# Mutating a nanobody against an inhibitor I9 domain

The starting design is a nanobody modelled against an inhibitor I9 domain-containing protein from rosids.

Target sequence: MADSTSSSTSEANVHIIYTEKPTNEEPKDYHLRTLSSVLGSDKAAKDALVYSYKEAASGFSAKLTPAQVAKISSTFL

Starting nanobody: QVQLVESGGGLVQAGGSLRLSCAASRRTSDLTLVAWFRQAPGKEREFVAKILYADGETTYGDSVKGRFTISRDNAEYLVYLQMDSLKPEDTAVYYCAARYVKPRGNIIYIRDYWGQGTQVTVSS

Computed backbone of the complex, before any changes:
């Protein structure tokens, strides 16, 4: 019995994004702004963010679909 | 490690034209896009135009559509912003910016670089 199913070949998976260290803002704010530009909203960015690295490495991890990963190359802040 | 250098700014009368240039110091397939932003005194930075290196697709801010044209010269890694029908409200410092992206499986390296800016002043 299949009452309702959600199936997708583009399921989100965790990716690690390395960036330069921001100079004039908190790392998490920079990471959320980067995600928001790719995902289209602040809410989507907060939902996708898994962890924001600020000490030894500059970057973050986020749950992204393959389509969202591809958008990284076509979006800008 | 990458330097972006803007040139071509200056003073121009309303209705006039200017062409800005952005030169990137590093030629690499990792360069995915170049964009122009502008910032007028007391205002937030505003998106002006971008061009994607993969297919040449361009996008424009609403305030400049039909007046500004972004283009590239792939042989020189030069990006141009042709600004026609200039208005006093186009007065700003114009910045070029570039995004470099290197994917390695589930790890993605992003580097964004900004130029120092070039002043454009449009007199009435």
């Amino acid at each position: 019995m299949a009452d309702s199913t959600s199936s997708s070949t583009s399921e989100a998976n965790v990716h690690i994004i390395y960036t330069e260290k921001p100079t004039n803002e908190e790392p998490k704010d920079y990471h959320l702004r980067t995600l928001s530009s790719v995902l289209g909203s602040d809410k989507a960015a907060k939902d996708a963010l898994v962890y924001s690295y600020k000490e030894a490495a500059s970057g973050f991890s986020a749950k992204l679909t393959p389509a969202q990963v591809a958008k990284i190359s076509s979006t800008f802040l | 490690q990458v330097q972006l250098v803007e040139s071509g700014g200056g003073l121009v009368q309303a209705g006039g034209s200017l062409r800005l240039s952005c030169a990137a110091s590093r030629r690499t397939s990792d360069l995915t896009l170049v964009a122009w932003f502008r910032q007028a005194p007391g205002k937030e930075r505003e998106f002006v135009a971008k061009i994607l290196y993969a297919d040449g697709e361009t996008t424009y801010g609403d305030s400049v559509k039909g007046r500004f044209t972004i283009s590239r010269d792939n042989a020189e890694y030069l990006v141009y912003l042709q600004m026609d029908s200039l208005k006093p409200e186009d007065t700003a410092v114009y910045y070029c910016a570039a995004r470099y992206v290197k994917p390695r499986g589930n790890i993605i390296y992003i580097r964004d670089y900004w130029g120092q800016g070039t002043q454009v002043t449009v007199s009435s």

Residues are numbered sequentially along each chain, not by an antibody scheme. All structures and outcomes here are model predictions, untested at the bench.

The nanobody's CDR3 runs alongside a target strand, with Asn106, Ile108 and Ile110 making backbone hydrogen bonds to target Ile16 and Tyr18. Nearby, the nanobody's Leu33, Phe37, Ala97, Arg99 and Trp114 surround target Phe76. Its Thr32, Lys50 and Arg99 hydrogen-bond to the target backbone from Ile72 to Thr75. This design is the first lead.

## 1. Leu52 to Ile, Val101 to Ser, Tyr109 to Phe

This variant is expected to be a much weaker binder than the starting design. Ile52 in CDR2 still meets target Ser74, and Phe109 in CDR3 still meets target Tyr18. Ser101 trades a nonpolar contact with target Ile72 for a hydrogen bond to target Ser73. That may be a poor exchange, since water competes for such bonds, but no mutation is isolated.

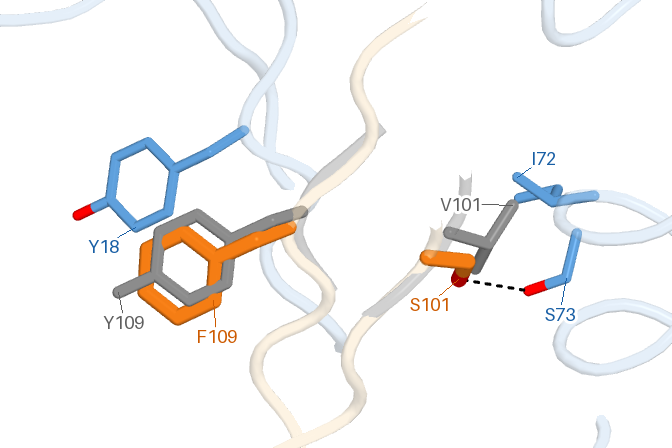
Val101 to Ser and Tyr109 to Phe near target Tyr18, Ile72 and Ser73, with old side chains gray, new ones orange and target residues blue. These views use one predicted model apiece and draw its polar contacts as dashes; a bond that most other predictions lack is treated as absent in the text.

## 2. Leu52 to Phe, Asn106 to Val, Ile110 to Leu

The calculation disfavors this combination. Phe52 stays against target Ser74, and Val106 keeps its backbone pairing while adding contact with target His15. Leu110 holds target Ile17 but lets go of Ile72. The nanobody's Lys50 and Arg99 lose their bonds to the backbone of target Ser74 and Ile72, suggesting a looser fit there.

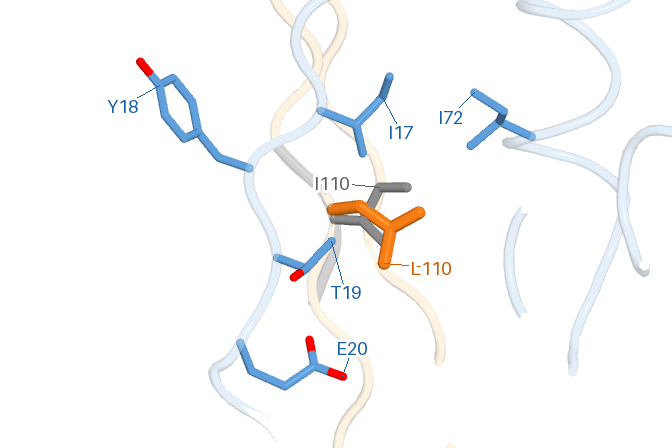
Ile110 to Leu, with target Ile17, Tyr18, Thr19, Glu20 and Ile72.

## 3. Arg99 to Phe, Ile108 to Met, Arg111 to Tyr

These CDR3 mutations are expected to give a far weaker binder. Phe99 cannot donate arginine's hydrogen bonds to target Ile72 and Thr75, and it leaves target Phe76 for Ser37. Met108 adds contact with target Ile72, while Tyr111 keeps target Glu20 but loses Thr19. The whole nanobody shifts, plausibly because those polar anchors are gone.

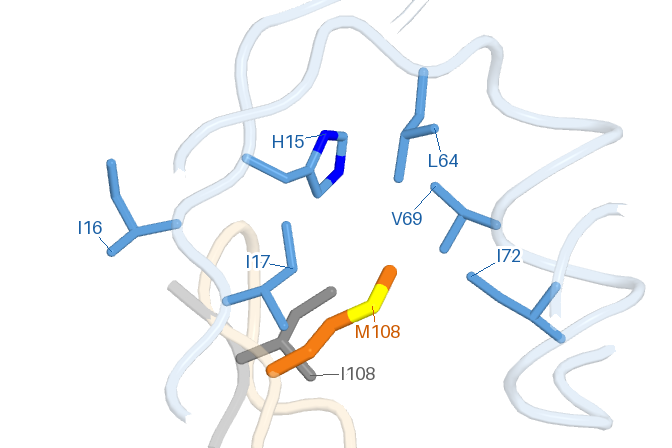
Ile108 to Met, with target His15, Ile16, Ile17, Val69 and Ile72.

## 4. Lys50 to Tyr

This single CDR2 mutation is strongly disfavored by the calculation. Lys50 donates a hydrogen bond to the backbone of target Ser74, and with tyrosine the model finds no reliable binding arrangement. A rigid ring may be hard to accommodate in this particular sequence, but there are no dependable new contacts to confirm that.

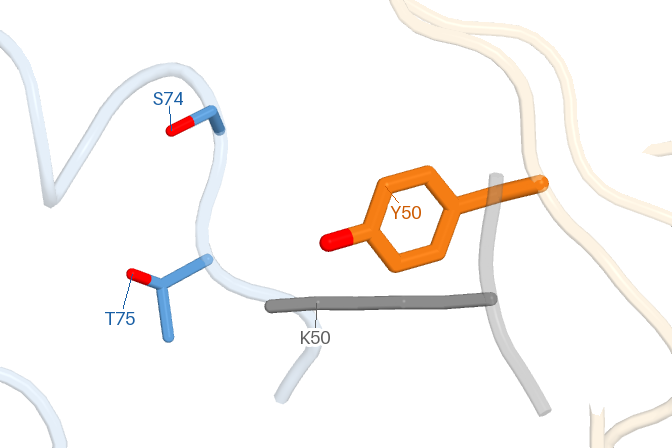
Lys50 to Tyr, beside target Ser74 and Thr75.

## 5. Ile110 to Leu

On its own, this mutation is expected to make a stronger binder, and it becomes the current lead. Leu110 retains the backbone pairing with target Tyr18 and the contacts with Ile17 and Ile72, and also reaches Thr19. Framework Phe37 picks up target Leu77. Moving the side chain's branch one carbon outward seems to improve the fit, so variant 2 probably suffered from its other mutations or their combination.

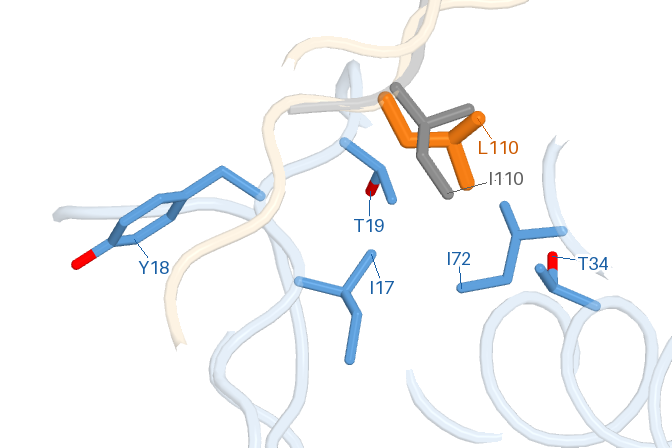
Ile110 to Leu, with target Ile17, Tyr18, Thr19, Thr34 and Ile72.

## 6. Leu33 to Tyr, Asn106 to Gly, Tyr113 to Gly

The calculation puts this variant far below the current lead, and its placement is uncertain. In the lead, CDR1's Leu33 lies against target Ser74, Thr75 and Phe76, Asn106 hydrogen-bonds to target His15, and Tyr113 has no lasting target contact. Tyrosine could crowd the first site, while the glycines could make CDR3 too flexible.

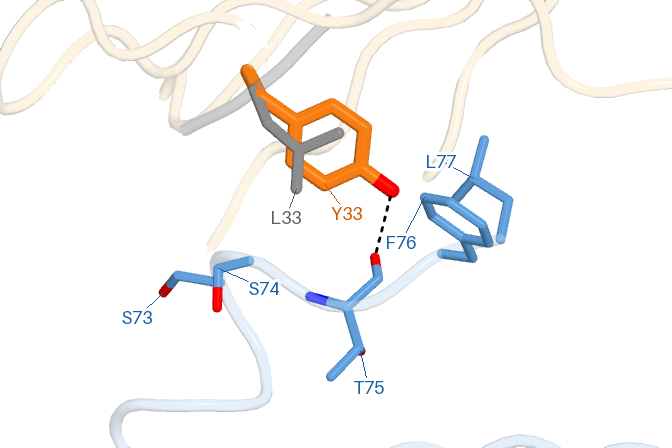
Leu33 to Tyr, beside the target stretch from Ser73 to Leu77.

## 7. Arg99 to Gly, Gly105 to Ala, Tyr109 to Val

A much weaker binder is expected here, and the model cannot settle on a complex. Gly105 only grazes target His15 in the lead, and Tyr109 rests on target Tyr18. Glycine at 99 removes a side chain that both bonds to the target backbone and covers target Phe76, making it a reasonable suspect, though an unproven one.

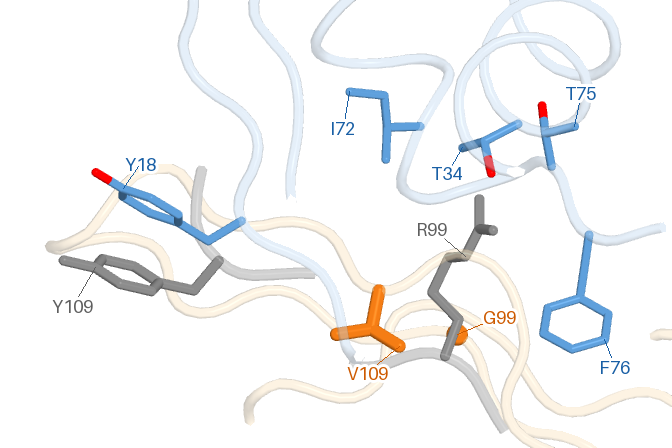
Arg99 to Gly and Tyr109 to Val, overlaid on the earlier design's pose, with target Tyr18, Ile72, Thr75 and Phe76.

## 8. Leu52 to Phe, Gly105 to Asn, Arg111 to Met

This set is heavily disfavored, with no trustworthy docking. The lead's Leu52 touches target Ser74, and its Arg111 bonds to the backbone of target Tyr18 while lying beside Glu20. Methionine offers neither a side-chain hydrogen-bond donor nor a positive charge near that acid. Replacing Gly105 might also strain the loop.

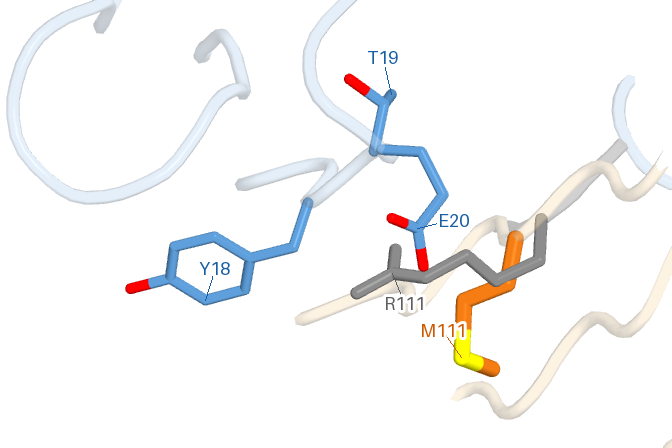
Arg111 to Met, with target Tyr18, Thr19 and Glu20.

## 9. Val34 to Thr, Pro103 to Ile, Tyr109 to Ile

The calculation favors this variant, and all three mutations carry forward into the current lead. Ile103 reaches target Val69, which proline did not steadily touch. Ile109 only brushes target Tyr18, so an aromatic ring is evidently dispensable there, and CDR1 position 34 stays off the interface. The new hydrophobic contact is an appealing explanation, but the credit belongs to the group.

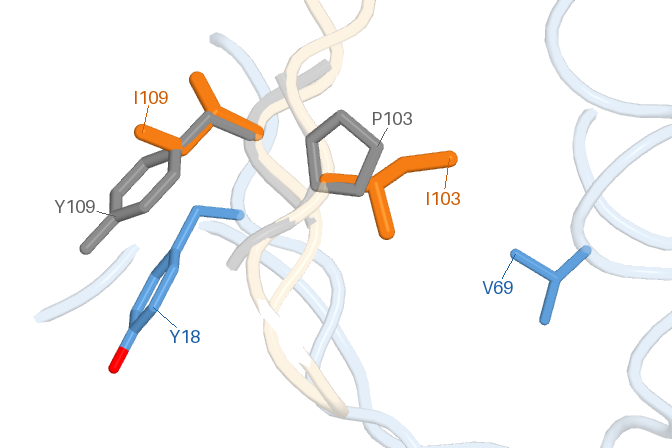
Tyr109 to Ile and Pro103 to Ile, with target Tyr18 and Val69.

## 10. Lys50 to Tyr, Ala54 to Lys, Glu57 to Thr

With these CDR2 mutations the nanobody is expected to be a stronger binder, and it takes over as the current lead. Tyr50 keeps the hydrogen bond to target Ser74 and lays its ring against Ser74, Thr75 and Phe76. The nanobody's Ala35 and Phe47 also close around target Phe76, although Thr32 and Arg99 lose their bonds to target Ser73 and Ile72.

Positions 54 and 57 make no steady target contact. Given variant 4, tyrosine's value apparently depends on the surrounding sequence, and the contacts do not reveal which change permits it.

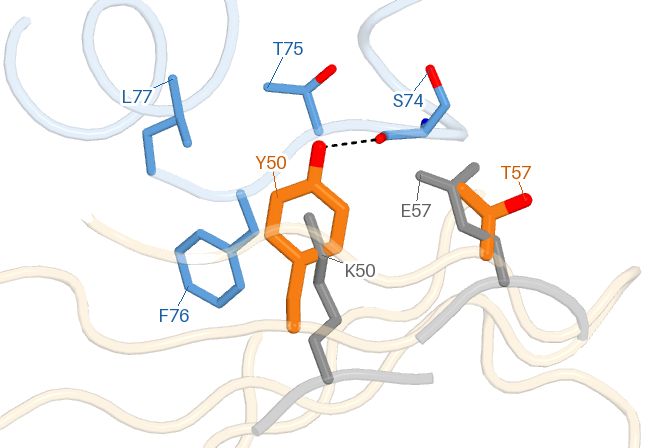
Lys50 to Tyr and Glu57 to Thr, with target Ser74, Thr75, Phe76 and Leu77.

## 11. Tyr50 to Lys, Tyr53 to Trp, Arg99 to Lys

This variant is expected to bind far more weakly than the current lead. Lys50 retains the bond to target Ser74 but loses the ring's contacts, and position 53 remains away from the target. Lys99 still bonds to target Thr75 but drops the bond that Arg99 now makes to target Ser37. Lysine preserves the charge, though perhaps not the bridging ability of arginine's broader head.

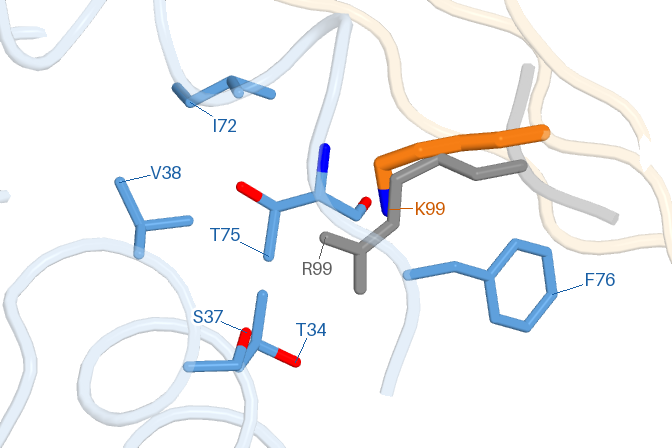
Arg99 to Lys, with target Ser37, Ile72, Thr75 and Phe76.

## 12. Tyr50 to Lys

The reversion alone is disfavored. Lys50 still bonds to target Ser74, and the earlier bonds from Thr32 and Arg99 return, but the ring's contacts vanish and Ala35 and Phe47 leave target Phe76. This isolates a benefit of Tyr50 in this background, probably from enclosing Phe76. The steeper drop in variant 11 suggests that its other mutations add a cost.

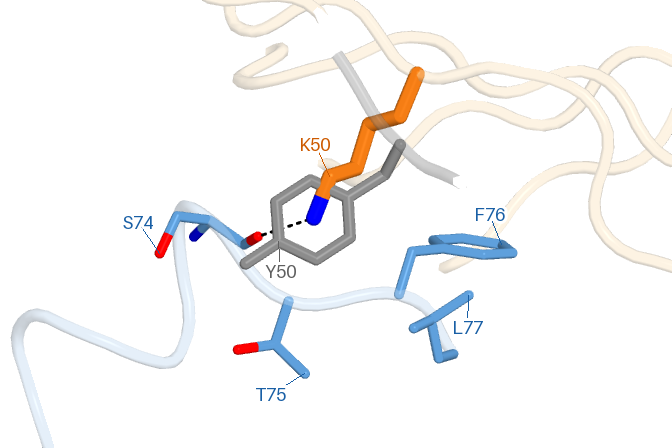
Tyr50 to Lys, with target Ser74, Thr75, Phe76 and Leu77.

## 13. Arg99 to Phe, Ile108 to Leu, Ile109 to Tyr

The calculation strongly disfavors these mutations and yields no dependable complex. Phenylalanine cannot reproduce Arg99's bonds to target Ser37 and Thr75. Leucine reshapes a side chain nestled among target His15, Ile17 and Ile72, while Tyr109 restores the starting residue beside target Tyr18. Their separate effects are unresolved.

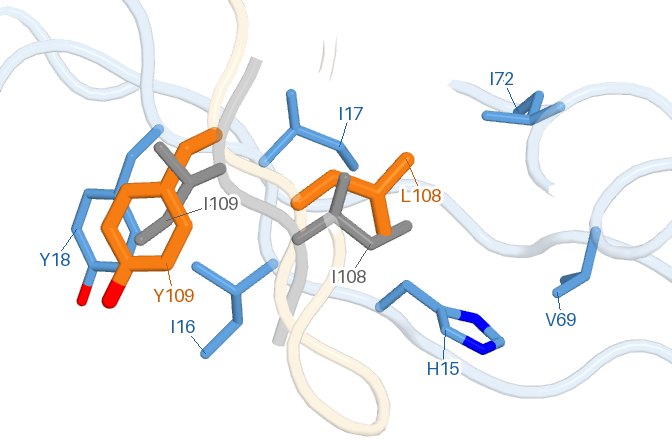
Ile108 to Leu and Ile109 to Tyr, with target His15 to Tyr18, Val69 and Ile72.

## 14. Leu52 to Gln, Val101 to Leu, Asn106 to Gly

The expected result is a much weaker binder. Gln52 still touches target Ser74, and Leu101 adds target Ser73 to its Ile72 contact. Gly106 keeps its backbone pairing with target Ile16 but loses asparagine's bond to Val14 and contact with His15, which may loosen that end of the strand. Arg99's bond to target Ser37 also disappears.

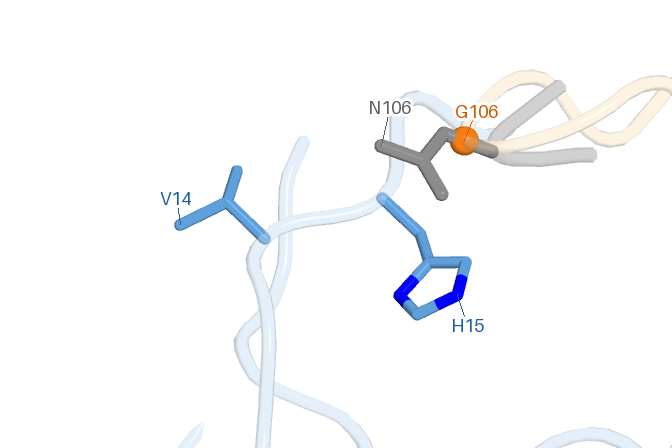
Asn106 to Gly, with target Val14 and His15.

## 15. Tyr50 to Met, Arg99 to Met, Ile108 to Leu

This variant is strongly disfavored, and the model cannot place it with confidence. The methionines remove the side-chain hydrogen bonds to target Ser74, Thr75 and Ser37, while Leu108 alters the shape presented to target Ile17. Hydrophobic bulk alone seems insufficient around target Phe76, though the mutations cannot be separated.

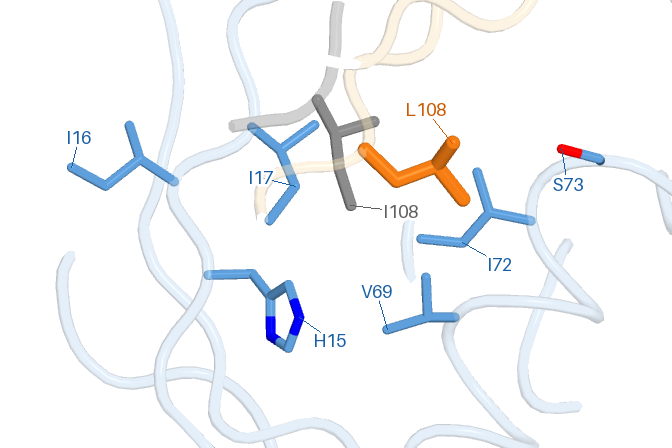
Ile108 to Leu, overlaid on the earlier design's pose, with target His15, Ile16, Ile17, Val69 and Ile72.

## 16. Leu33 to Ala, Tyr50 to Lys, Lys102 to Arg

Here the nanobody is expected to be a far weaker binder. Ala33 keeps target Phe76 but loses Thr75, Lys50 makes only glancing contact, and CDR3 position 102 remains clear of the target. Framework Phe37 and Phe47 both leave target Phe76. Trimming its neighbors probably opens the pocket, consistent with a larger loss than the Tyr50 reversion alone.

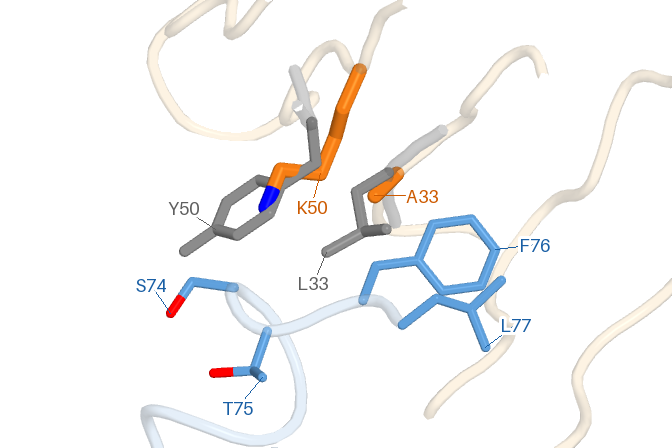
Tyr50 to Lys and Leu33 to Ala, with target Ser74, Thr75, Phe76 and Leu77.

## What this target wants

The best design is variant 10, which is expected to be a much stronger binder than the start and has a confidently modelled interface. It carries Val34 to Thr, Lys50 to Tyr, Ala54 to Lys, Glu57 to Thr, Pro103 to Ile, Tyr109 to Ile and Ile110 to Leu.

Final nanobody: QVQLVESGGGLVQAGGSLRLSCAASRRTSDLTLTAWFRQAPGKEREFVAYILYKDGTTTYGDSVKGRFTISRDNAEYLVYLQMDSLKPEDTAVYYCAARYVKIRGNIIILRDYWGQGTQVTVSS

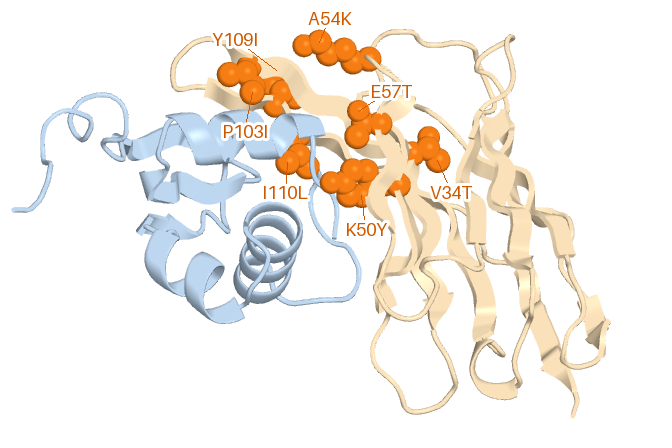
The final complex, with the target pale blue, the nanobody pale orange and side chains that differ from the start as orange spheres.

The predictions favor a CDR3 that pairs its backbone with target Ile16 and Tyr18, with Asn106 securing one end. Aliphatic side chains at nanobody positions 101, 103, 108 and 110 cover target Ile17, Val69 and Ile72, and leucine is preferred to isoleucine at 110.

They also favor enclosing target Phe76 with the nanobody's Leu33, Ala35, Phe37, Phe47, Tyr50 and Trp114, while hydrogen-bond donors serve the nearby backbone. Tyr50 does both jobs, but its benefit appears only in the later sequence. Arg99 links target Ser37 and Thr75 while also touching Phe76.

The predictions argue against replacing Arg99, opening the Phe76 pocket, or introducing glycine into CDR3. Every variant altering Leu33, Leu52, Arg99, Asn106, Ile108 or Arg111 also scores below its lead, but always with other mutations present, so keeping each of those residues is a sensible default rather than a demonstrated requirement.